Engineer: The target is a glutaredoxin-like protein from Candida.

Target sequence: MQESSSDNMISMLTLKTITRGICNQARFKSTVSLKFFTKANCMLCTNANEILQQAISSPTVDQINLDLTKIDIMDPKNKEWFDKYCYDAPVLHIESPQDKVLKKHMHYFDKKQLVKDFQELESRNEST

Starting minibinder: GSSPEERARRRRLKRKMKILIELAKKMPGGSPKVARALENARYDENMDNDFADALIKKALKDLQ

The predicted pose of the binder on its target:
Amino acid sequence: MQESSSDNMISMLTLKTITRGICNQARFKSTVSLKFFTKANCMLCTNANEILQQAISSPTVDQINLDLTKIDIMDPKNKEWFDKYCYDAPVLHIESPQDKVLKKHMHYFDKKQLVKDFQELESRNEST
Amino acid sequence: GSSPEERARRRRLKRKMKILIELAKKMPGGSPKVARALENARYDENMDNDFADALIKKALKDLQ
């Protein structure tokens, strides 16, 4: 008695189709990690944060889970970030936890470029 | 119209910025980075003296 090759193919195709369909229909929000390196008494940081919040609130990225962490470079626990970015704050990292892709913005932010990068990293999370 | 305390704080900060400029001349690729930090500070006239102190300490450490 042999298992039908047809049945195995249908089962595998069905599982693949269901998995692909479930991912598309259930549509886990893709997570894009945002780390905003900032400090107090910094007008550039305040202006950059306003633009960042506008980009995060854009309707065109509603489907993206944007996980924002603010990092105060003056906090002693963040000394390595002070050493790296003390001359450049504000700095924003946009990255996918699944990928090794990192987009970096410094000093002055542009809403359109931020939204574009959010969408690009979301697309990469979907394995395109 | 600023208070004597505010003027004194601003004078201390200006002296620290001059120190940073002199340190930057000695740093590998440092002058443009420090110039950018000082330009950012001009937009924030009440730049924290603690930040300027931290920058000086960092620059001195980097020169060792």
């Amino acid at each position: 008695m042999q298992e039908s090759s047809s049945d195995n193919m249908i089962s595998m195709l069905t599982l693949k189709t269901i998995t692909r369909g479930i991912c598309n229909q259930a549509r886990f929000k893709s997570t894009v990690s945002l780390k905003f390196f900032t400090k107090a008494n910094c007008m550039l940081c305040t202006n950059a944060n306003e633009i960042l919040q506008q980009a995060i609130s854009s309707p065109t990225v509603d489907q993206i889970n944007l996980d924002l962490t603010k990092i105060d470079i003056m906090d002693p626990k963040n000394k390595e970030w002070f050493d790296k970015y003390c001359y450049d704050a504000p700095v924003l990292h946009i990255e996918s936890p699944q990928d090794k892709v990192l987009k970096k913005h410094m000093h002055y932010f542009d809403k359109k470029q931020l939204v574009k990068d959010f969408q690009e990293l979301e697309s990469r999370n979907e394995s395109t | 119209g600023s208070s004597p305390e505010e003027r004194a704080r601003r004078r201390r900060l200006k002296r620290k910025m001059k120190i940073l400029i002199e340190l930057a001349k000695k740093m590998p690729g440092g002058s443009p980075k420090v110039a950018r930090a000082l330009e950012n500070a001009r937009y924030d006239e009440n730049m924290d003296n603690d930040f300027a102190d931290a920058l000086i300490k960092k620059a001195l450490k980097d020169l060792q």

Analyst: Every structure and binding outcome here is predicted by computation, and none is measured.

Engineer: The first trial makes D48V and F51M in the binder. Loop residue Asp48 grazes target Asn41, and Phe51, in helix 3, packs against target Lys39, Met74 and Phe82. Is this likely to hurt binding?

Analyst: Yes, the predicted loss is large, and no reliable pose emerges. Flexible methionine may replace the flat ring poorly, though D48V could also be responsible.

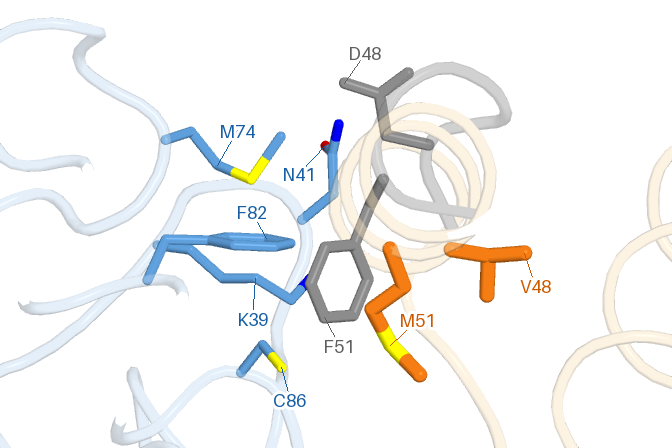
F51M and D48V laid onto the parent's pose near target Asn41, Met74 and Phe82, with old side chains gray, new ones orange and target residues blue. Here and below, any dashes link polar atoms that lie close in one sampled model; the text follows the consensus of the predictions, so the two can differ.

Engineer: How does F51L with D50A compare with the parent? Binder Asp50, beside Phe51, only brushes target Met74.

Analyst: It probably underperforms badly, with no credible placement on the target. Both variants lacking Phe51 fare poorly, suggesting that hydrophobicity alone is insufficient there, but neither isolates the mutation.

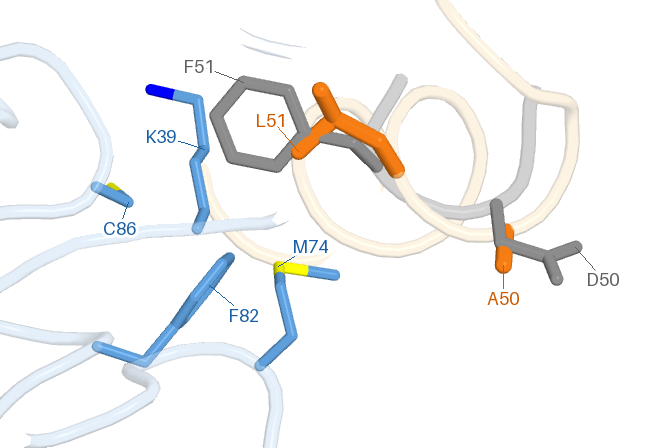
F51L and D50A near target Lys39, Met74 and Phe82.

Engineer: Next come Y43N, A54L and L55I. Tyr43, in helix 2, has no lasting contact. In helix 3, Ala54 rests on target Phe82, and Leu55 on target Cys86 and Tyr87. Stronger or weaker?

Analyst: Weaker, by prediction. Asn43 skims target Leu44 and Tyr108, Leu54 adds target Met74, and Ile55 keeps the old partners. The binder's Ala59 backbone and Asp62 gain hydrogen bonds to target Tyr87, but its Lys58 leaves target Phe82. The bulkier Leu54 may crowd that spot.

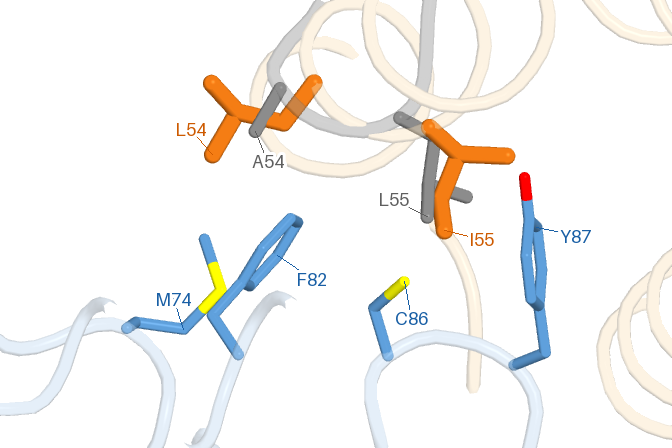
L55I and A54L near target Met74, Phe82, Cys86 and Tyr87.

Engineer: Do N40M and R42Y, both in helix 2, strengthen or weaken the complex? Asn40 lies against target Leu44, and Arg42 makes no consistent contact.

Analyst: They are predicted to strengthen it, so this becomes the parent. Met40 still meets Leu44, plausibly a better match for a nonpolar side chain, while Tyr42 stays off the target. Binder Lys33 gains a salt bridge to target Asp88, and target Tyr87 gains packing from binder Lys58 and a hydrogen bond from the binder's Ala59 backbone. The credit belongs to the pair.

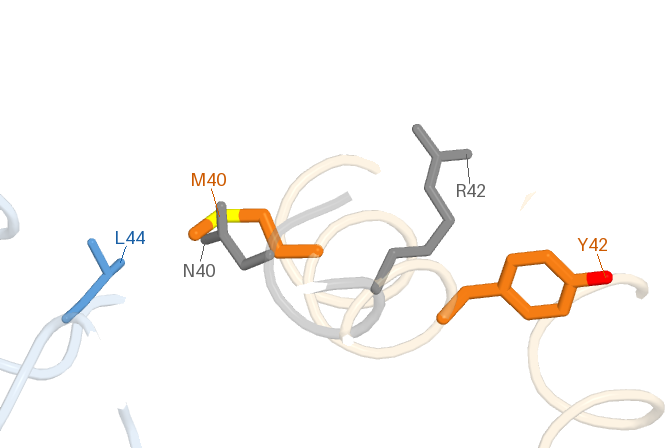
N40M and R42Y with target Leu44, the old binder laid onto the new pose.

Engineer: Are A37I, D50T and L55K a gain or a loss? Ala37, in helix 2, touches target Tyr87, Asp50 grazes target Met74, and Leu55 covers target Cys86 and Tyr87.

Analyst: Seemingly a heavy loss, as the prediction finds no dependable pose. A charge at 55 and a branched side chain at 37 could each disturb the packing around Tyr87.

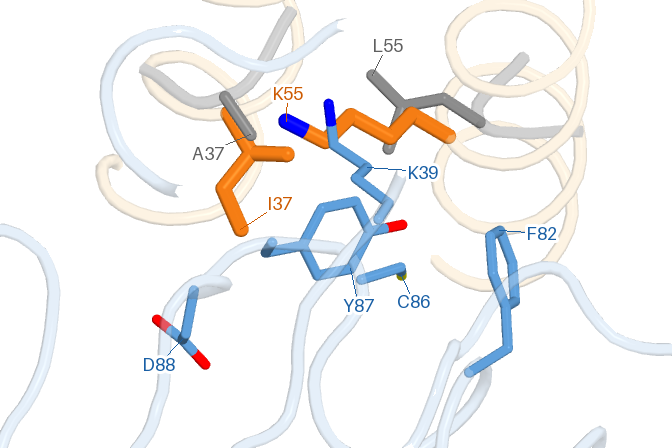
L55K and A37I laid onto the parent's pose near target Cys86 and Tyr87.

Engineer: Would K33E with F51A hurt? Lys33, in helix 2, leans on target Tyr87 and pairs with target Asp88, while Phe51 sits against target Lys39, Met74 and Phe82.

Analyst: Yes, probably severely, and the modelled complex is unresolved. Glutamate would face a like charge, and alanine would leave the ring's space empty. Either might suffice.

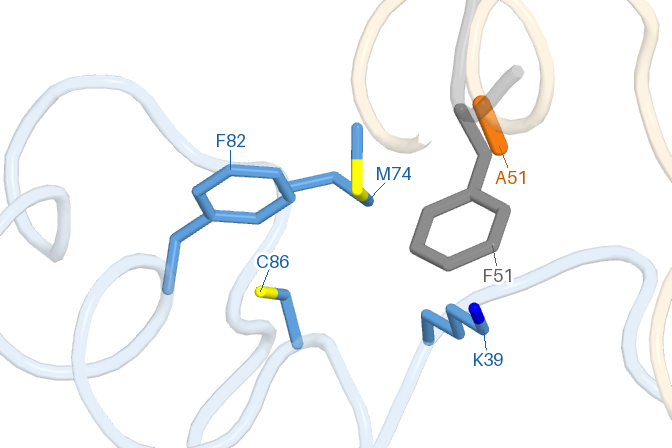
F51A near target Lys39, Met74 and Phe82.

Engineer: How do V34L and D48T measure up? Val34, in helix 2, contacts target Tyr87, and in this parent Asp48 hydrogen-bonds to target Asn41.

Analyst: They probably fall short of the parent. Leu34 keeps Tyr87, but Thr48 rests on Asn41 without the hydrogen bond, and binder Leu55 loses target Cys86. The missing bond, or a shift caused by the larger leucine, may account for it.

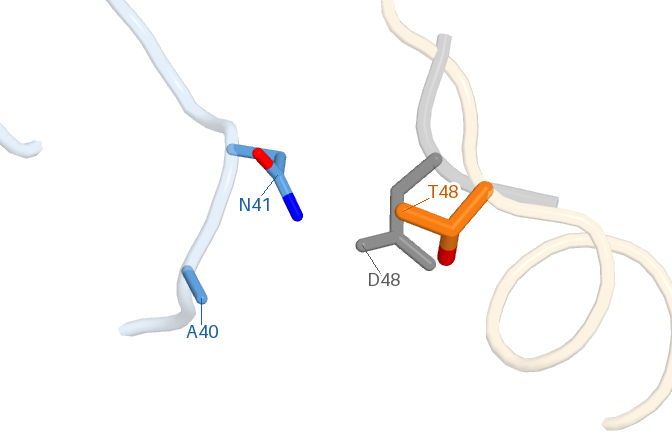
D48T beside target Ala40 and Asn41.

Engineer: Now D48T comes with A54E, changing the residues that meet target Asn41 and Phe82, respectively. Is that a stronger or weaker binder?

Analyst: Much weaker in the prediction, with no trustworthy pose. D48T costs less when paired with V34L, which points toward Glu54, a charge pressed against an aromatic ring.

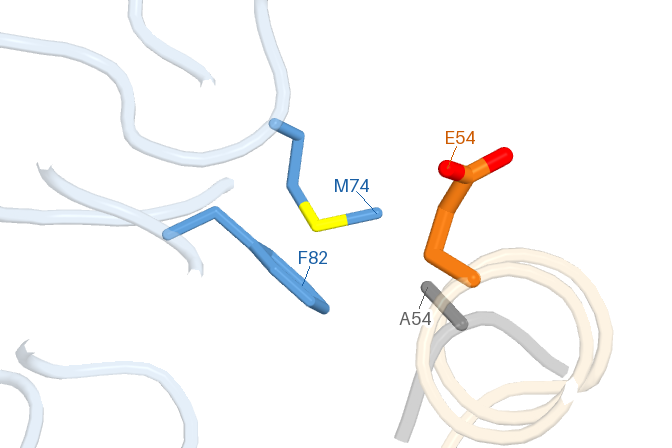
A54E near target Met74 and Phe82.

Engineer: What do E5A and M27A do to the complex? Glu5 is in helix 1 and Met27 in a loop, and neither holds a target contact.

Analyst: They are expected to strengthen it, and both carry forward. Neither alanine engages the target, so the contacts don't explain the gain.

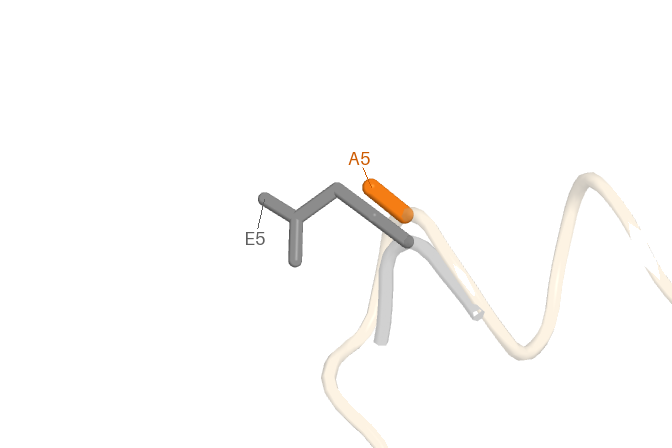
E5A, with no target residue close enough to draw.

Engineer: Gain or loss for K33P with A54S? Lys33 engages target Tyr87 and Asp88, and Ala54 meets target Phe82.

Analyst: A large predicted loss. Ser54 stays on Phe82, but Pro33 holds neither partner, and binder Lys58, Ala59 and Asp62 lose their packing or hydrogen bonds with target Tyr87. Binder Asn46 picks up target Lys39 and Cys42, and binder Phe51 reaches target Cys86. The binder seems to shift, perhaps because proline cannot form the salt bridge and may distort the helix.

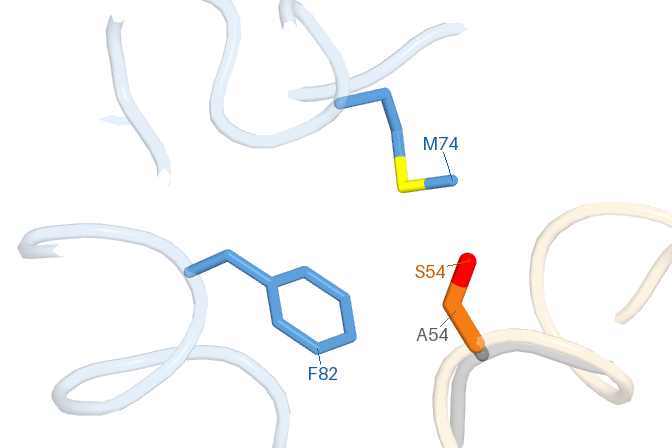
A54S near target Met74 and Phe82.

Engineer: Are L55I and A59L, in helix 3, likely to do harm? Leu55 packs against target Cys86 and Tyr87, and Ala59's backbone hydrogen-bonds to that tyrosine.

Analyst: Yes, the modelled drop is steep. Ile55 retains only Tyr87, Leu59 hardly reaches it, and binder Lys58 and Asp62 let go of it. Ile55 keeps both partners in the earlier variant with Ala59, so I suspect bulk at 59 prevents a close approach.

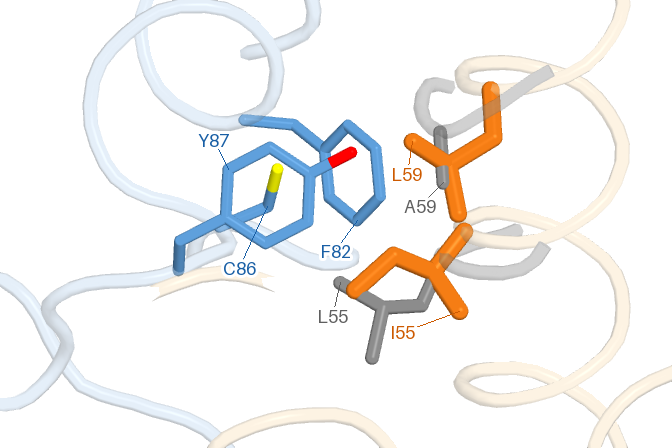
L55I and A59L near target Cys86 and Tyr87.

Engineer: Compare K33Y, M40F and D62N with the parent. Lys33 meets target Tyr87 and Asp88, Met40 meets target Leu44, and Asp62, in helix 3, packs against and hydrogen-bonds to target Tyr87.

Analyst: The variant probably does far worse. None of the new residues keeps a stable contact, and binder Lys58 and Ala59 lose their hold on Tyr87. Binder Asn46 bonds to target Lys39 and Met43, and binder Phe51 adds target Cys86. This resembles the shift with Pro33, so losing the positive charge may be the common cause.

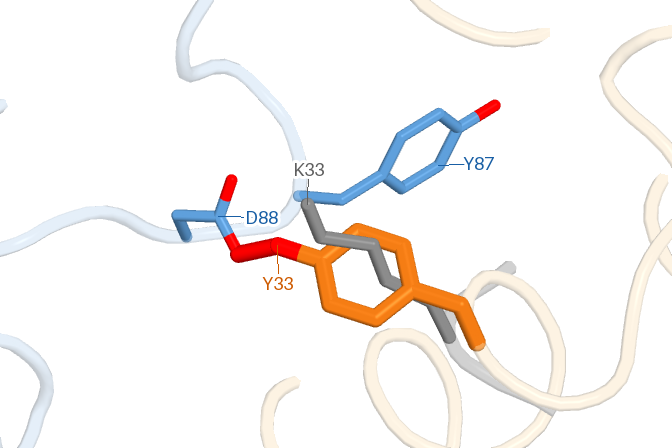
K33Y near target Tyr87 and Asp88.

Engineer: Is binding stronger or weaker with V34L, D48G and L55M? Val34 touches target Tyr87, Asp48 bonds to and rests on target Asn41, and Leu55 spans target Cys86 and Tyr87.

Analyst: Predicted to be much weaker. Leu34 and Met55 keep Tyr87, but Met55 misses Cys86, Gly48 scarcely meets Asn41, and binder Lys33 slips off Tyr87. As with V34L and D48T, the loop's hydrogen bond and the Cys86 contact vanish together, and either could matter.

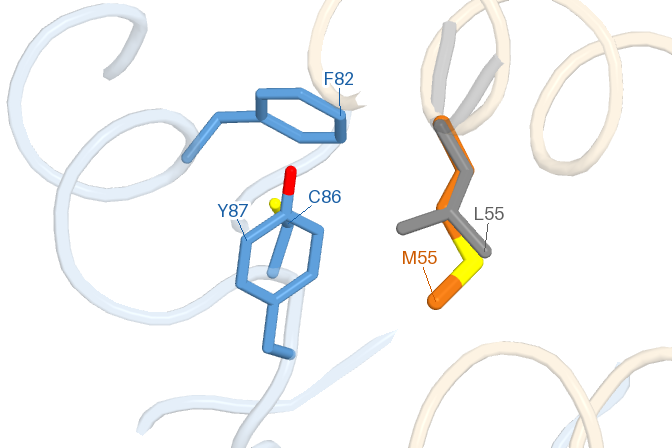
L55M near target Phe82, Cys86 and Tyr87.

Engineer: Do K26A, K33R and L60A strengthen or weaken it? Lys26 in helix 1 and Leu60 in helix 3 have no regular target partner, while Lys33 has target Tyr87 and Asp88.

Analyst: They strengthen the modelled complex, giving a new parent. Arg33 keeps the packing and salt bridge and adds a hydrogen bond to the backbone of target Lys84, though binder Asp62 stops packing on Tyr87. Arginine's broad charged group plausibly serves both polar partners at once. The alanines remain off the target, but may contribute too.

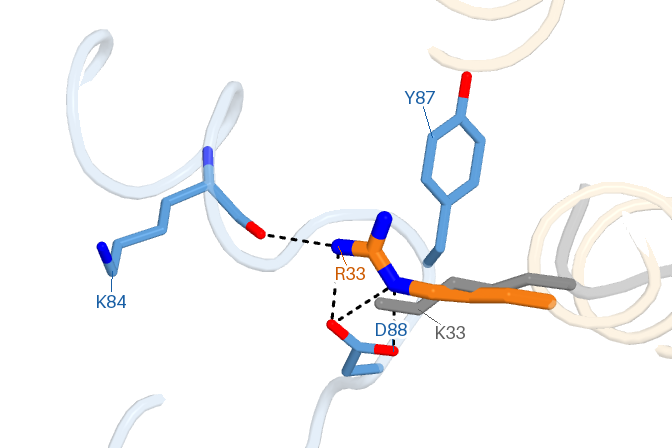
K33R near target Lys84, Tyr87 and Asp88.

Engineer: Would you call V34A, A37W and K58I a gain or a loss? Val34 and Ala37 touch target Tyr87, and Lys58, in helix 3, lies along target Phe82, Asp83, Cys86 and Tyr87.

Analyst: Seemingly a major loss, with no convincing predicted pose. Tryptophan may not fit at 37, alanine offers less surface at 34, and isoleucine lacks lysine's reach and charge. These effects can't be separated.

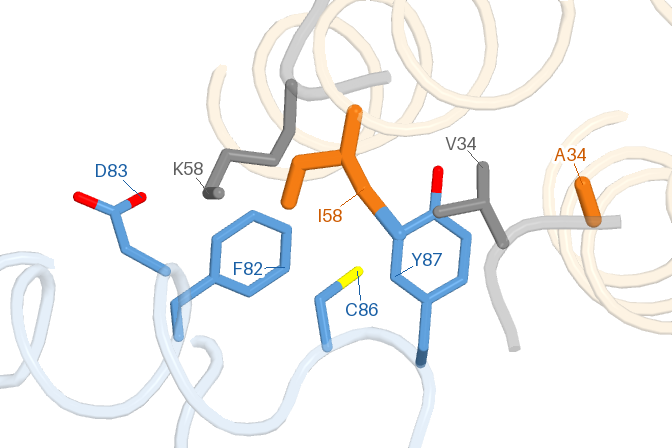
K58I and V34A near target Phe82, Asp83, Cys86 and Tyr87.

Engineer: Should A54Q with L55K hurt the interaction? Ala54 and Leu55 together cover target Phe82, Cys86 and Tyr87.

Analyst: Yes, probably a great deal, and no well-defined complex is predicted. Both put long polar side chains on a largely nonpolar patch, where shedding water would likely be costly.

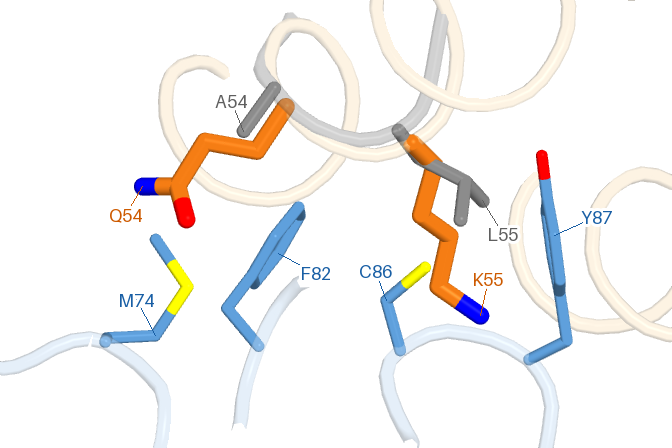
L55K and A54Q laid onto the parent's pose near target Phe82, Cys86 and Tyr87.

Engineer: How does K58R with A59L compare? Lys58 runs along target Phe82, Asp83, Cys86 and Tyr87, and Ala59 sits against Tyr87 with a backbone hydrogen bond.

Analyst: It probably trails the parent by far. Arg58 gains a salt bridge and a hydrogen bond with Asp83, and swaps packing on Tyr87 for a hydrogen bond. Binder Asn46 reaches target Lys39 and Met43, and binder Phe51 reaches target Cys86. But Leu59 only grazes Tyr87, binder Arg33 and Ala37 come off it, and Arg33 loses target Lys84. Bulk at 59 is again the suspect, and the new bonds evidently don't compensate.

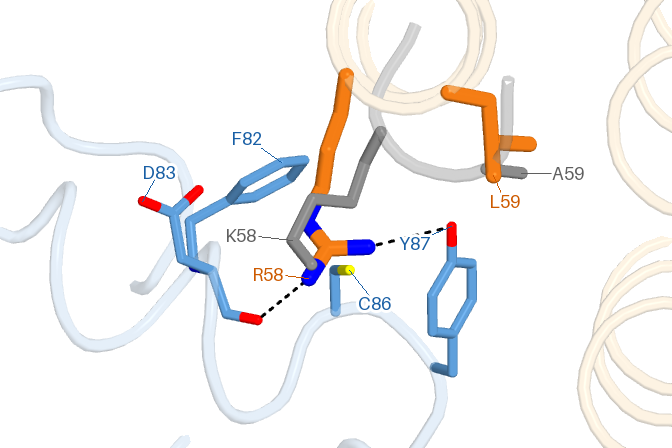
K58R and A59L near target Phe82, Asp83, Cys86 and Tyr87.

Engineer: Which design is best overall?

Analyst: The one carrying E5A, K26A, M27A, K33R, N40M, R42Y and L60A. It is predicted to bind far better than the start, with a confidently modelled interface.

Final sequence: GSSPAERARRRRLKRKMKILIELAKAAPGGSPRVARALEMAYYDENMDNDFADALIKKAAKDLQ

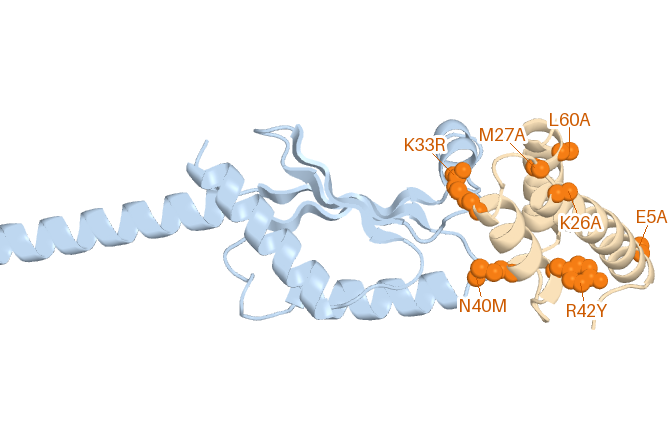
The whole final complex, with the target pale blue, the binder pale orange and side chains that differ from the start as orange spheres.

Engineer: What does this target want from a binder?

Analyst: The predictions favor enclosing target Tyr87 between helices 2 and 3, using compact Val34, Ala37 and Ala59, nonpolar Leu55, and hydrogen bonds from Asp62 and the Ala59 backbone. Against target Phe82 they favor aromatic Phe51, small Ala54 and the long chain of Lys58.

Around that core, they favor a positive residue at 33 for target Asp88, with arginine also reaching the backbone of target Lys84. Met40 suits target Leu44, and Asp48 hydrogen-bonds to target Asn41. Arg36, never varied, meets target His107.

They disfavor replacing Phe51, enlarging 37 or 59, putting polar or charged groups at 54 or 55, and removing the positive charge at 33. Since every trial combines mutations, each single-position preference remains an inference.